# Fitting a minibinder to an FAD-binding protein

The target is an FAD-binding FR-type domain-containing protein from Burkholderiales, possibly just one domain of it: MTDIDQYAVRLLSRTTIAQDTVAFEIERPENFAFEAGQFVSIQLLDFEAPSDGSDDGERMLSIASAPHDQNLTVAVRMRDSAFKKHLAAAPIGAEGLSLGLSPAMGDFVLPEGELQPVVMVAGGIGITPFYSMLRDLQQRVANGQAVPAVTLLYGNRSLELAAWRDELNALVSSVPSLRVVHVISEETVANPVARSGFIDAQLIQDEVQDWMGSRYFIVGPTAMVAALQDCLDTCGVPPEQVTIEFFAGY

The starting binder has 90 residues: GKEELKEKLREAMKIFVEKPGRGNLEEKLFMREVMKEFIQKAEDPKKLNKVIARKVKEKKVDPDNIDAMFKIFLEAMAELGELELIDLPI

Here is the predicted structure of the unmutated complex.
């Protein structure tokens, strides 16, 4: 048992949302507050850890649901790990598997009230904090609040791996200042469905009107994050305009 | 600066060695943040990240597992000779 305050919550549902990608809906505690972009720790409470120490039954996962949603959603790229196998086989619903849930953590959040243009760069399952952010912005627009212009550059190896592709495309209709650009690296796709290739400086300059003056939020495989940091630095984007997160999207 | 980051790594390695998979949430968060900062400030981040990604794939590590990723991170640093530059007592 950890020394950190945690909630006991139920696993409510699981849904395959893309190739090898599962969203888990988790009971939200009554007083659970979070900002879009934050993550939680999820702990398996009845878990027999492998004797070789390969899996401690705990994961830090970005919240993909919005702050106004009734329940919490996290999503993972499925791997052959004891943790993920356990969740995949567990009971769901009102009598679903009981999990330990930490308070929300992290500072990967959009600044409150800022209208500077935002570029979100997501690789693979790194989309999760951005999905939360975009659904939060949708709610703000519905409430008559001003939101920044957002360009989402969403990279995947294939269209089948792109979690929430249809939902993201639909958000464009409800968030007028949102643009979504899918970038697919391991197959040829037709415009305007997606761009073929990788997210690079040229794509950013082509798709983002004020790319030099934009705030950048980058989440994905560490190789992608490092390459984009280097690219933006070389292009002269100040490092204080670039915010990154690791460990999503491997 | 550099000396502060090296001291953080020494502390994170101590947790990893003494409490494998058994650190509390605060300790695991610390290990995660130290790893992130070291990767961001590496002399050659692209090279370090390539080795990490290769090892994750080869060993079929779940990248959402902090202890497993910390192990991969240390192995990658060792492979690149960067761990000895930290002058660690292990």
């Amino acid at each position: 048992m950890t020394d950190i305050d945690q909630y006991a919550v139920r696993l409510l549902s699981r849904t395959t949302i893309a190739q090898d990608t599962v969203a888990f809906e988790i009971e939200r505690p009554e007083n659970f507050a979070f900002e879009a972009g934050q993550f939680v720790s999820i702990q398996l409470l009845d878990f027999e850890a492998p004797s070789d120490g390969s899996d401690d039954g705990e994961r830090m996962l970005s919240i993909a649901s919005a702050p106004h949603d009734q329940n919490l959603t996290v999503a993972v790229r499925m791997r052959d790990s004891a943790f993920k196998k356990h969740l995949a086989a567990a009971p769901i619903g009102a009598e679903g598997l009981s999990l330990g849930l930490s308070p929300a953590m992290g500072d990967f959040v959009l600044p409150e009230g800022e209208l500077q243009p935002v570029v979100m760069v997501a690789g693979g399952i790194g989309i999760t904090p951005f999905y939360s952010m975009l659904r939060d912005l949708q709610q703000r627009v519905a409430n008559g609040q001003a939101v920044p212009a957002v360009t989402l550059l969403y990279g995947n190896r294939s269209l089948e791996l792109a979690a929430w592709r249809d939902e993201l495309n639909a958000l464009v209709s409800s968030v007028p200042s949102l643009r979504v650009v899918h970038v697919i690296s391991e197959e040829t796709v037709a415009n305007p469905v997606a761009r073929s290739g990788f997210i690079d400086a040229q794509l950013i300059q082509d798709e983002v009107q004020d790319w030099m003056g934009s705030r950048y939020f980058i989440v994905g495989p560490t190789a992608m994050v490092a390459a984009l940091q280097d690219c933006l630095d070389t292009c002269g984007v100040p490092p204080e305009q670039v915010t990154i997160e690791f460990f999503a999207g491997y | 600066g550099k000396e502060e980051l090296k001291e953080k790594l020494r502390e994170a390695m101590k947790i990893f060695v003494e409490k494998p998979g058994r650190g509390n949430l605060e300790e695991k968060l610390f290990m995660r943040e130290v790893m992130k900062e070291f990767i961001q400030k590496a002399e050659d981040p692209k090279k370090l990240n390539k080795v990490i990604a290769r090892k994750v794939k080869e060993k079929k590590v779940d990248p959402d597992n902090i202890d497993a990723m910390f192990k991969i991170f240390l192995e990658a640093m060792a492979e690149l000779g960067e761990l000895e530059l930290i002058d660690l007592p292990i």

The binder's second helix lies across the target's Phe39, Met60, Phe246 and Phe247. Its third helix meets the target helix bearing Ala226 and Asp230, and the following loop sits by the target's Arg59. Structures and outcomes here are all computed, with each verdict resting on a predicted interface score rather than an experiment.

Every mutation is in the binder, and each trial starts from the running best, which changes only when a variant outranks it.

## The second helix and its neighbors

Q: What comes of lysine 36 to glycine, proline 45 to glutamine and asparagine 65 to glutamine?

A: The variant ranks far worse, with no reliable docked structure. Lys36 originally pairs with the target's Glu245 and rests against its Phe246. Glycine can do neither and tends to loosen helices, though any of the mutations could contribute.

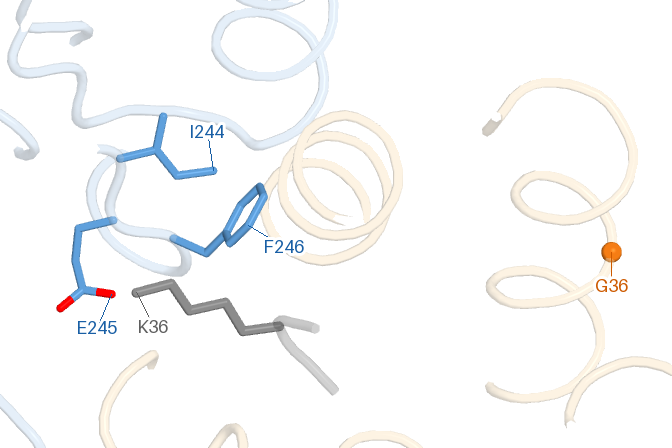
Lysine 36 to glycine, overlaid on the earlier pose near target Glu245 and Phe246, with the old side chain gray, the new orange and the target blue. Here and below, any dashes link polar atoms that lie close in one sampled model; the text counts only contacts that most of the models share.

Q: How about leucine 25 to serine, lysine 28 to arginine and methionine 69 to leucine?

A: This set is far inferior by the score, and its placement is uncertain. Leu25 normally touches the target's Ile4 and Ser41, Lys28 its Asp56 and Glu58, and Met69 its Phe247. Small, polar serine may leave a gap, but its effect is not isolated.

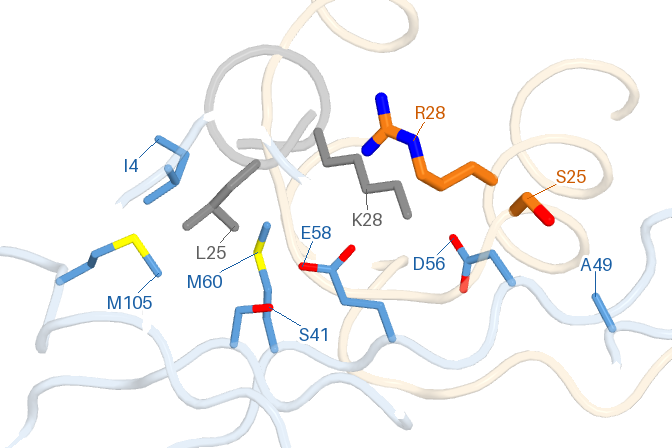
Leucine 25 to serine and lysine 28 to arginine, overlaid on the earlier pose near target Ile4, Ser41, Asp56 and Glu58.

Q: What happens with leucine 29 to tryptophan and glutamine 40 to leucine?

A: Predicted binding is much weaker. Leu29 nestles among the target's Phe39, Met60 and Met105, whereas tryptophan keeps only Phe39, suggesting a poor fit for the large ring. Leu40 retains target Phe246 and adds Ile244.

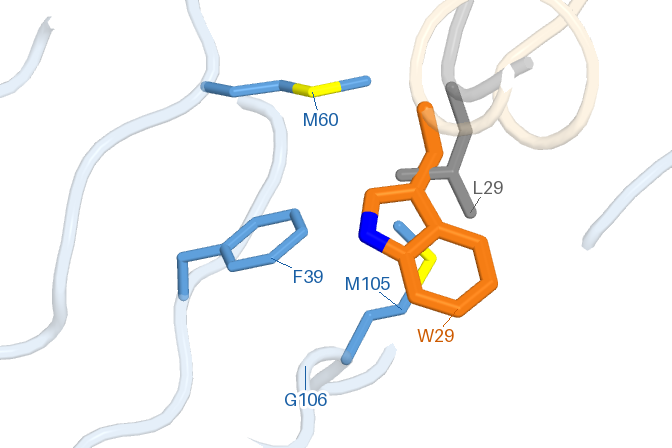
Leucine 29 to tryptophan beside target Phe39, Met60 and Met105.

Q: And isoleucine 39 to methionine with proline 45 to arginine?

A: The pair ranks better and becomes the running best. Met39 keeps the contact with target Phe246, Arg45 only grazes target Gln229, and the binder's Gln40 gains a hydrogen bond to the backbone of target Ile244. Other contacts disappear, so the gain has no clear explanation, although removing proline may steady the third helix.

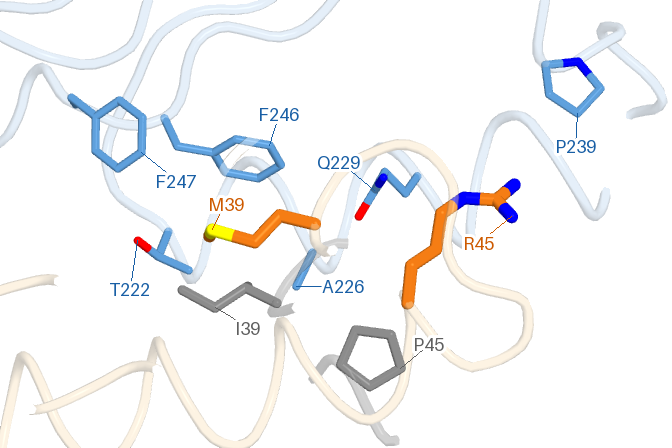
Isoleucine 39 to methionine and proline 45 to arginine near target Gln229, Phe246 and Phe247.

Q: What follows from arginine 32 to histidine, methionine 39 to histidine and arginine 45 to lysine?

A: The design ranks far worse. Arg32 spans the target's Phe39 and Phe247 and forms a salt bridge with its Glu245. Shorter, mostly neutral histidine keeps only Phe247. His39 still meets target Phe246, while Lys45 makes no lasting contact.

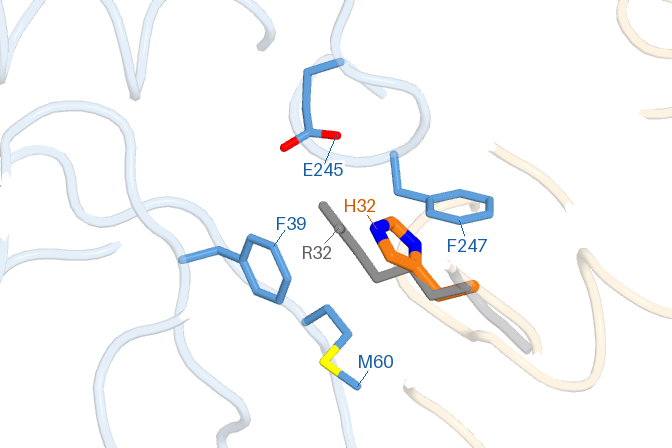
Arginine 32 to histidine near target Phe39, Glu245 and Phe247.

Q: What does arginine 32 to glutamine do alone?

A: It is inferior by the score. Like histidine, glutamine holds target Phe247 but loses Phe39 and Glu245. The position appears to need arginine's reach and positive charge.

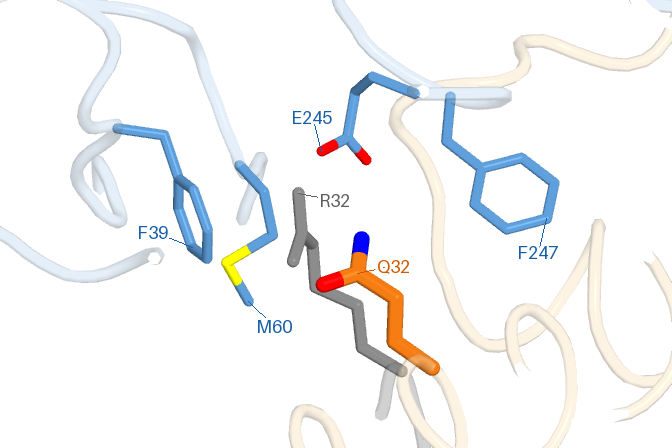
Arginine 32 to glutamine near target Phe39, Glu245 and Phe247.

Q: How do lysine 28 to glutamate and lysine 46 to valine fare?

A: They are predicted to weaken binding greatly. Glu28 gives up the salt bridges to the target's Asp56 and Glu58, which should repel it, and leans on Met60 instead. Val46 merely brushes target Asp230, where lysine made firmer contact.

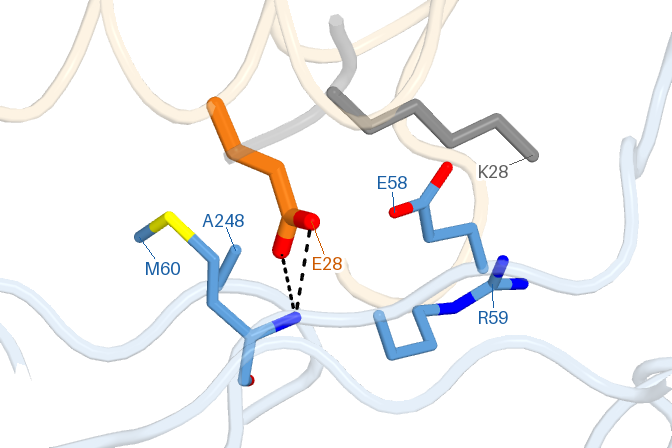
Lysine 28 to glutamate near target Glu58 and Met60, with the old binder overlaid on the new pose.

Q: What about leucine 29 to glutamate, methionine 39 to leucine and isoleucine 72 to leucine?

A: This combination ranks far worse. Glu29 hardly reaches the target's Phe39, Met60 and Met105, an oily patch that probably suits a charge poorly. Leu39 stays on target Phe246, and position 72 remains outside the interface.

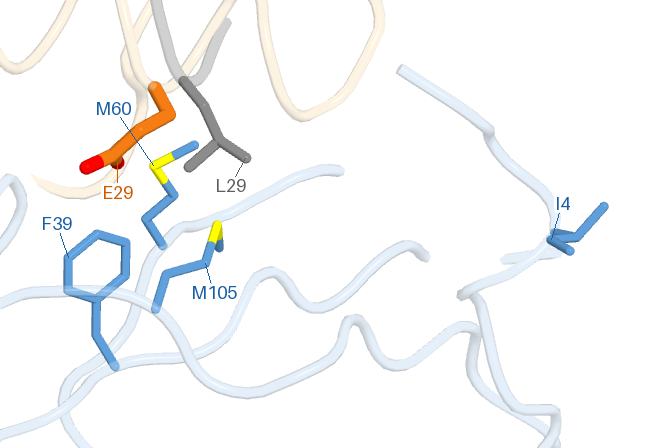
Leucine 29 to glutamate beside target Phe39, Met60 and Met105.

## The loop by target Arg59, and the target's N-terminus

Q: Where does aspartate 64 to valine land?

A: It ranks about level, so the running best stands. Valine still touches the target's Arg59 and Leu61 and adds Ala248, but loses the salt bridge to Arg59 and a backbone hydrogen bond with Met60. The trade may roughly balance.

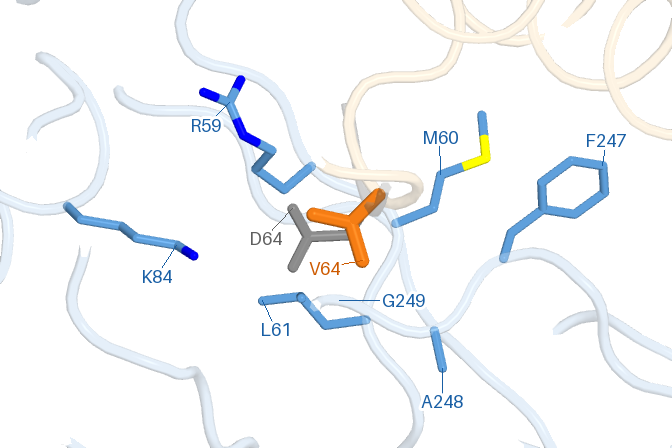
Aspartate 64 to valine near target Arg59, Met60, Leu61 and Ala248.

Q: What is the effect of glutamate 26 to asparagine?

A: The design is predicted to bind more tightly, and Asn26 joins the running best. Glutamate sits close to the target's Asp3, another negative charge. Neutral asparagine keeps target Ile4, adds Met1 and Thr2, and hydrogen-bonds to the Thr2 backbone. Both the relieved repulsion and the new bond plausibly help.

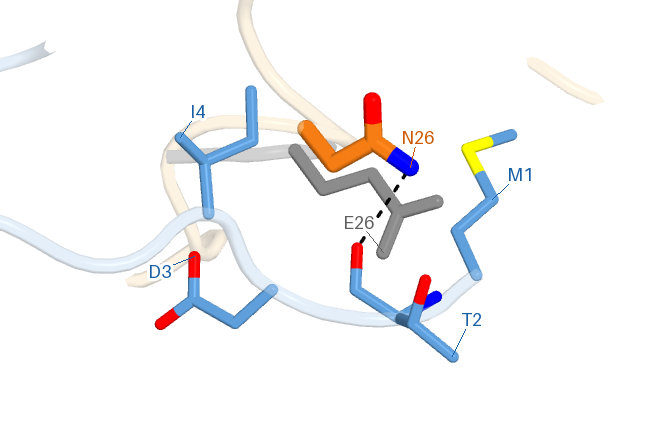
Glutamate 26 to asparagine beside target Met1, Thr2, Asp3 and Ile4.

Q: How does the binder take isoleucine 15 to methionine, aspartate 64 to serine and isoleucine 66 to methionine?

A: It ranks far worse, and no dependable pose emerges. Beforehand, Ile15 skims target Met1, Asp64 lies against target Arg59 and Leu61, and Ile66 touches target Met60 and Phe247. These contacts cannot tell us which mutation matters.

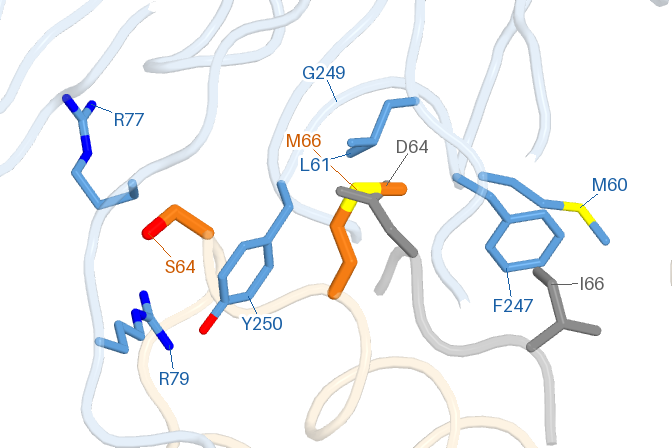
Aspartate 64 to serine and isoleucine 66 to methionine, overlaid on the earlier pose near target Met60, Leu61 and Phe247.

Q: What of leucine 25 to isoleucine, lysine 28 to arginine and aspartate 64 to valine?

A: The result is far inferior by the score, again without a trustworthy pose. Val64 alone was tolerated earlier, so suspicion falls on disturbing Leu25's fit against target Ile4 and Ser41, or Lys28's two salt bridges.

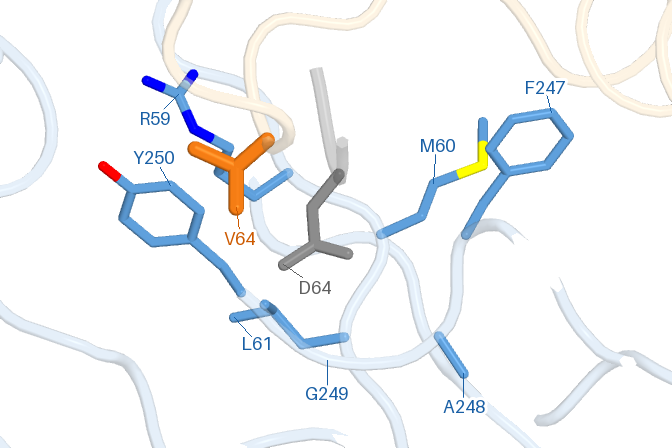
Aspartate 64 to valine, overlaid on the earlier pose near target Arg59, Met60 and Leu61.

Q: What results from proline 63 to tyrosine and aspartate 64 to glutamate?

A: Modelled binding is much weaker, and the binder shifts position. Tyr63 loses proline's contact with target Tyr250, while Glu64 leaves target Arg59 and Met60 to pair with Arg157. The larger, less constrained loop may no longer fit its original seat.

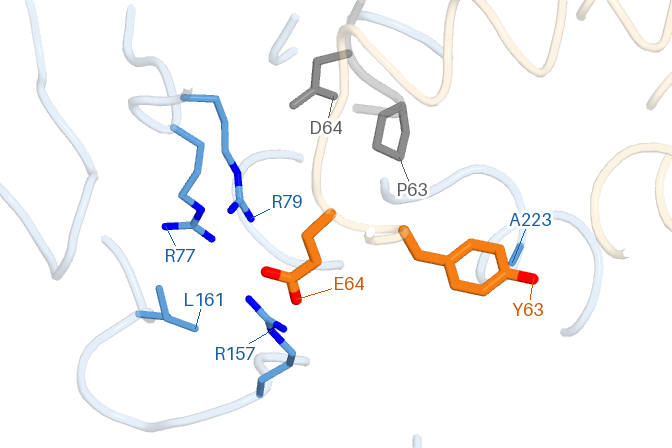
Proline 63 to tyrosine and aspartate 64 to glutamate near target Arg157 and Ala223, with the old binder overlaid on the new pose.

## The target's acidic patches

Q: How do glutamate 11 to tryptophan and lysine 28 to arginine compare with the running best?

A: They rank worse. Trp11 loses a faint contact with target Met1. Arg28 pairs with target Glu58 but not Asp56, and neighboring Leu29 slips off target Met60 and Met105. Keeping the charge may not be enough here, though arginine is never tested alone.

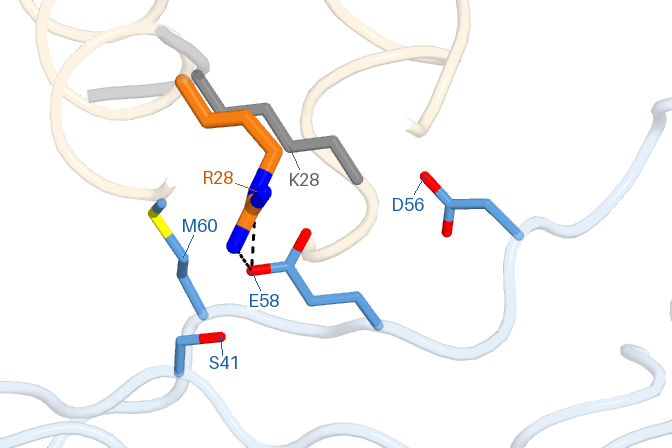
Lysine 28 to arginine near target Asp56 and Glu58.

Q: What happens with arginine 22 to lysine, lysine 46 to leucine and aspartate 67 to leucine?

A: The trio is superior by the score and is carried forward. Leu46 moves from lysine's spot by target Asp230 onto Ala226 and Ala227, a natural surface for a nonpolar side chain. Leu67 rests against target Asp56, removing a negative charge from its vicinity. Position 22 makes no steady contact either way. The leucines are plausible contributors, but neither is isolated.

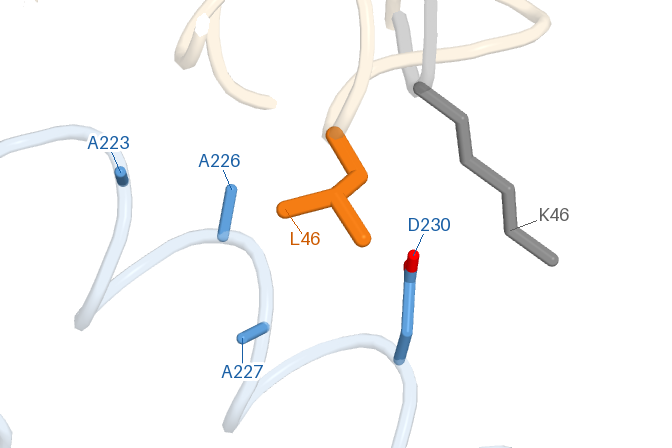
Lysine 46 to leucine near target Ala226, Ala227 and Asp230.

Q: And arginine 45 to glutamate?

A: It ranks worse. In the running best, Arg45 now lies against the target's Gln229 and forms salt bridges with its Asp230 and Asp233. Glutamate holds none of these contacts, as expected for an acid facing acids.

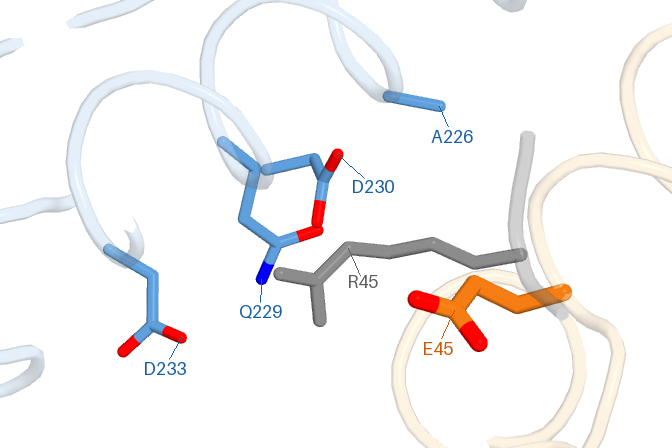
Arginine 45 to glutamate near target Gln229, Asp230 and Asp233.

## What the target wants

The overall best carries Lys22, Asn26, Met39, Arg45, Leu46 and Leu67. It ranks far better than the start, with a confidently predicted interface: GKEELKEKLREAMKIFVEKPGKGNLNEKLFMREVMKEFMQKAEDRLKLNKVIARKVKEKKVDPDNILAMFKIFLEAMAELGELELIDLPI

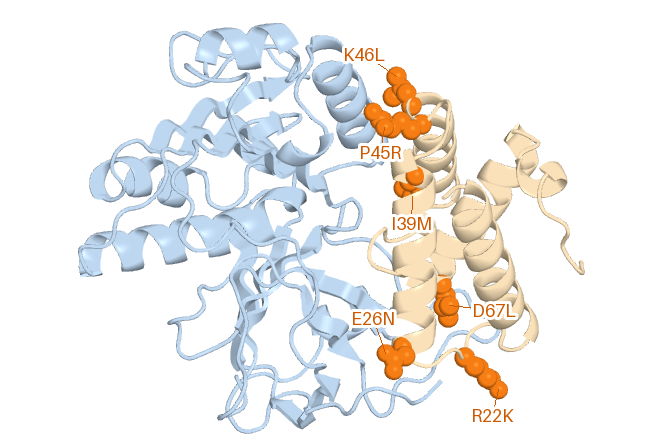
The final complex, with the target pale blue, the binder pale orange and side chains that differ from the start as orange spheres.

The predictions favor a second helix with well-fitted nonpolar side chains: Leu25 against target Ile4, Leu29 among target Phe39, Met60 and Met105, and Met39 on target Phe246 and Phe247. Leu46 covers the target's Ala226 and Ala227. These preferences come from grouped mutations, so each is tentative.

Single mutations give firmer support to Arg32 by target Glu245, Arg45 by target Asp230 and Asp233, and neutral Asn26 at the target's N-terminus. Lys28 and Lys36 also appear worth keeping for their salt bridges. In the loop, position 64 accepts aspartate or valine.

The predictions argue against acids at binder positions 26, 28 and 45, a charge or bulky ring at 29, shorter neutral residues at 32, and enlarging positions 63 and 64 together.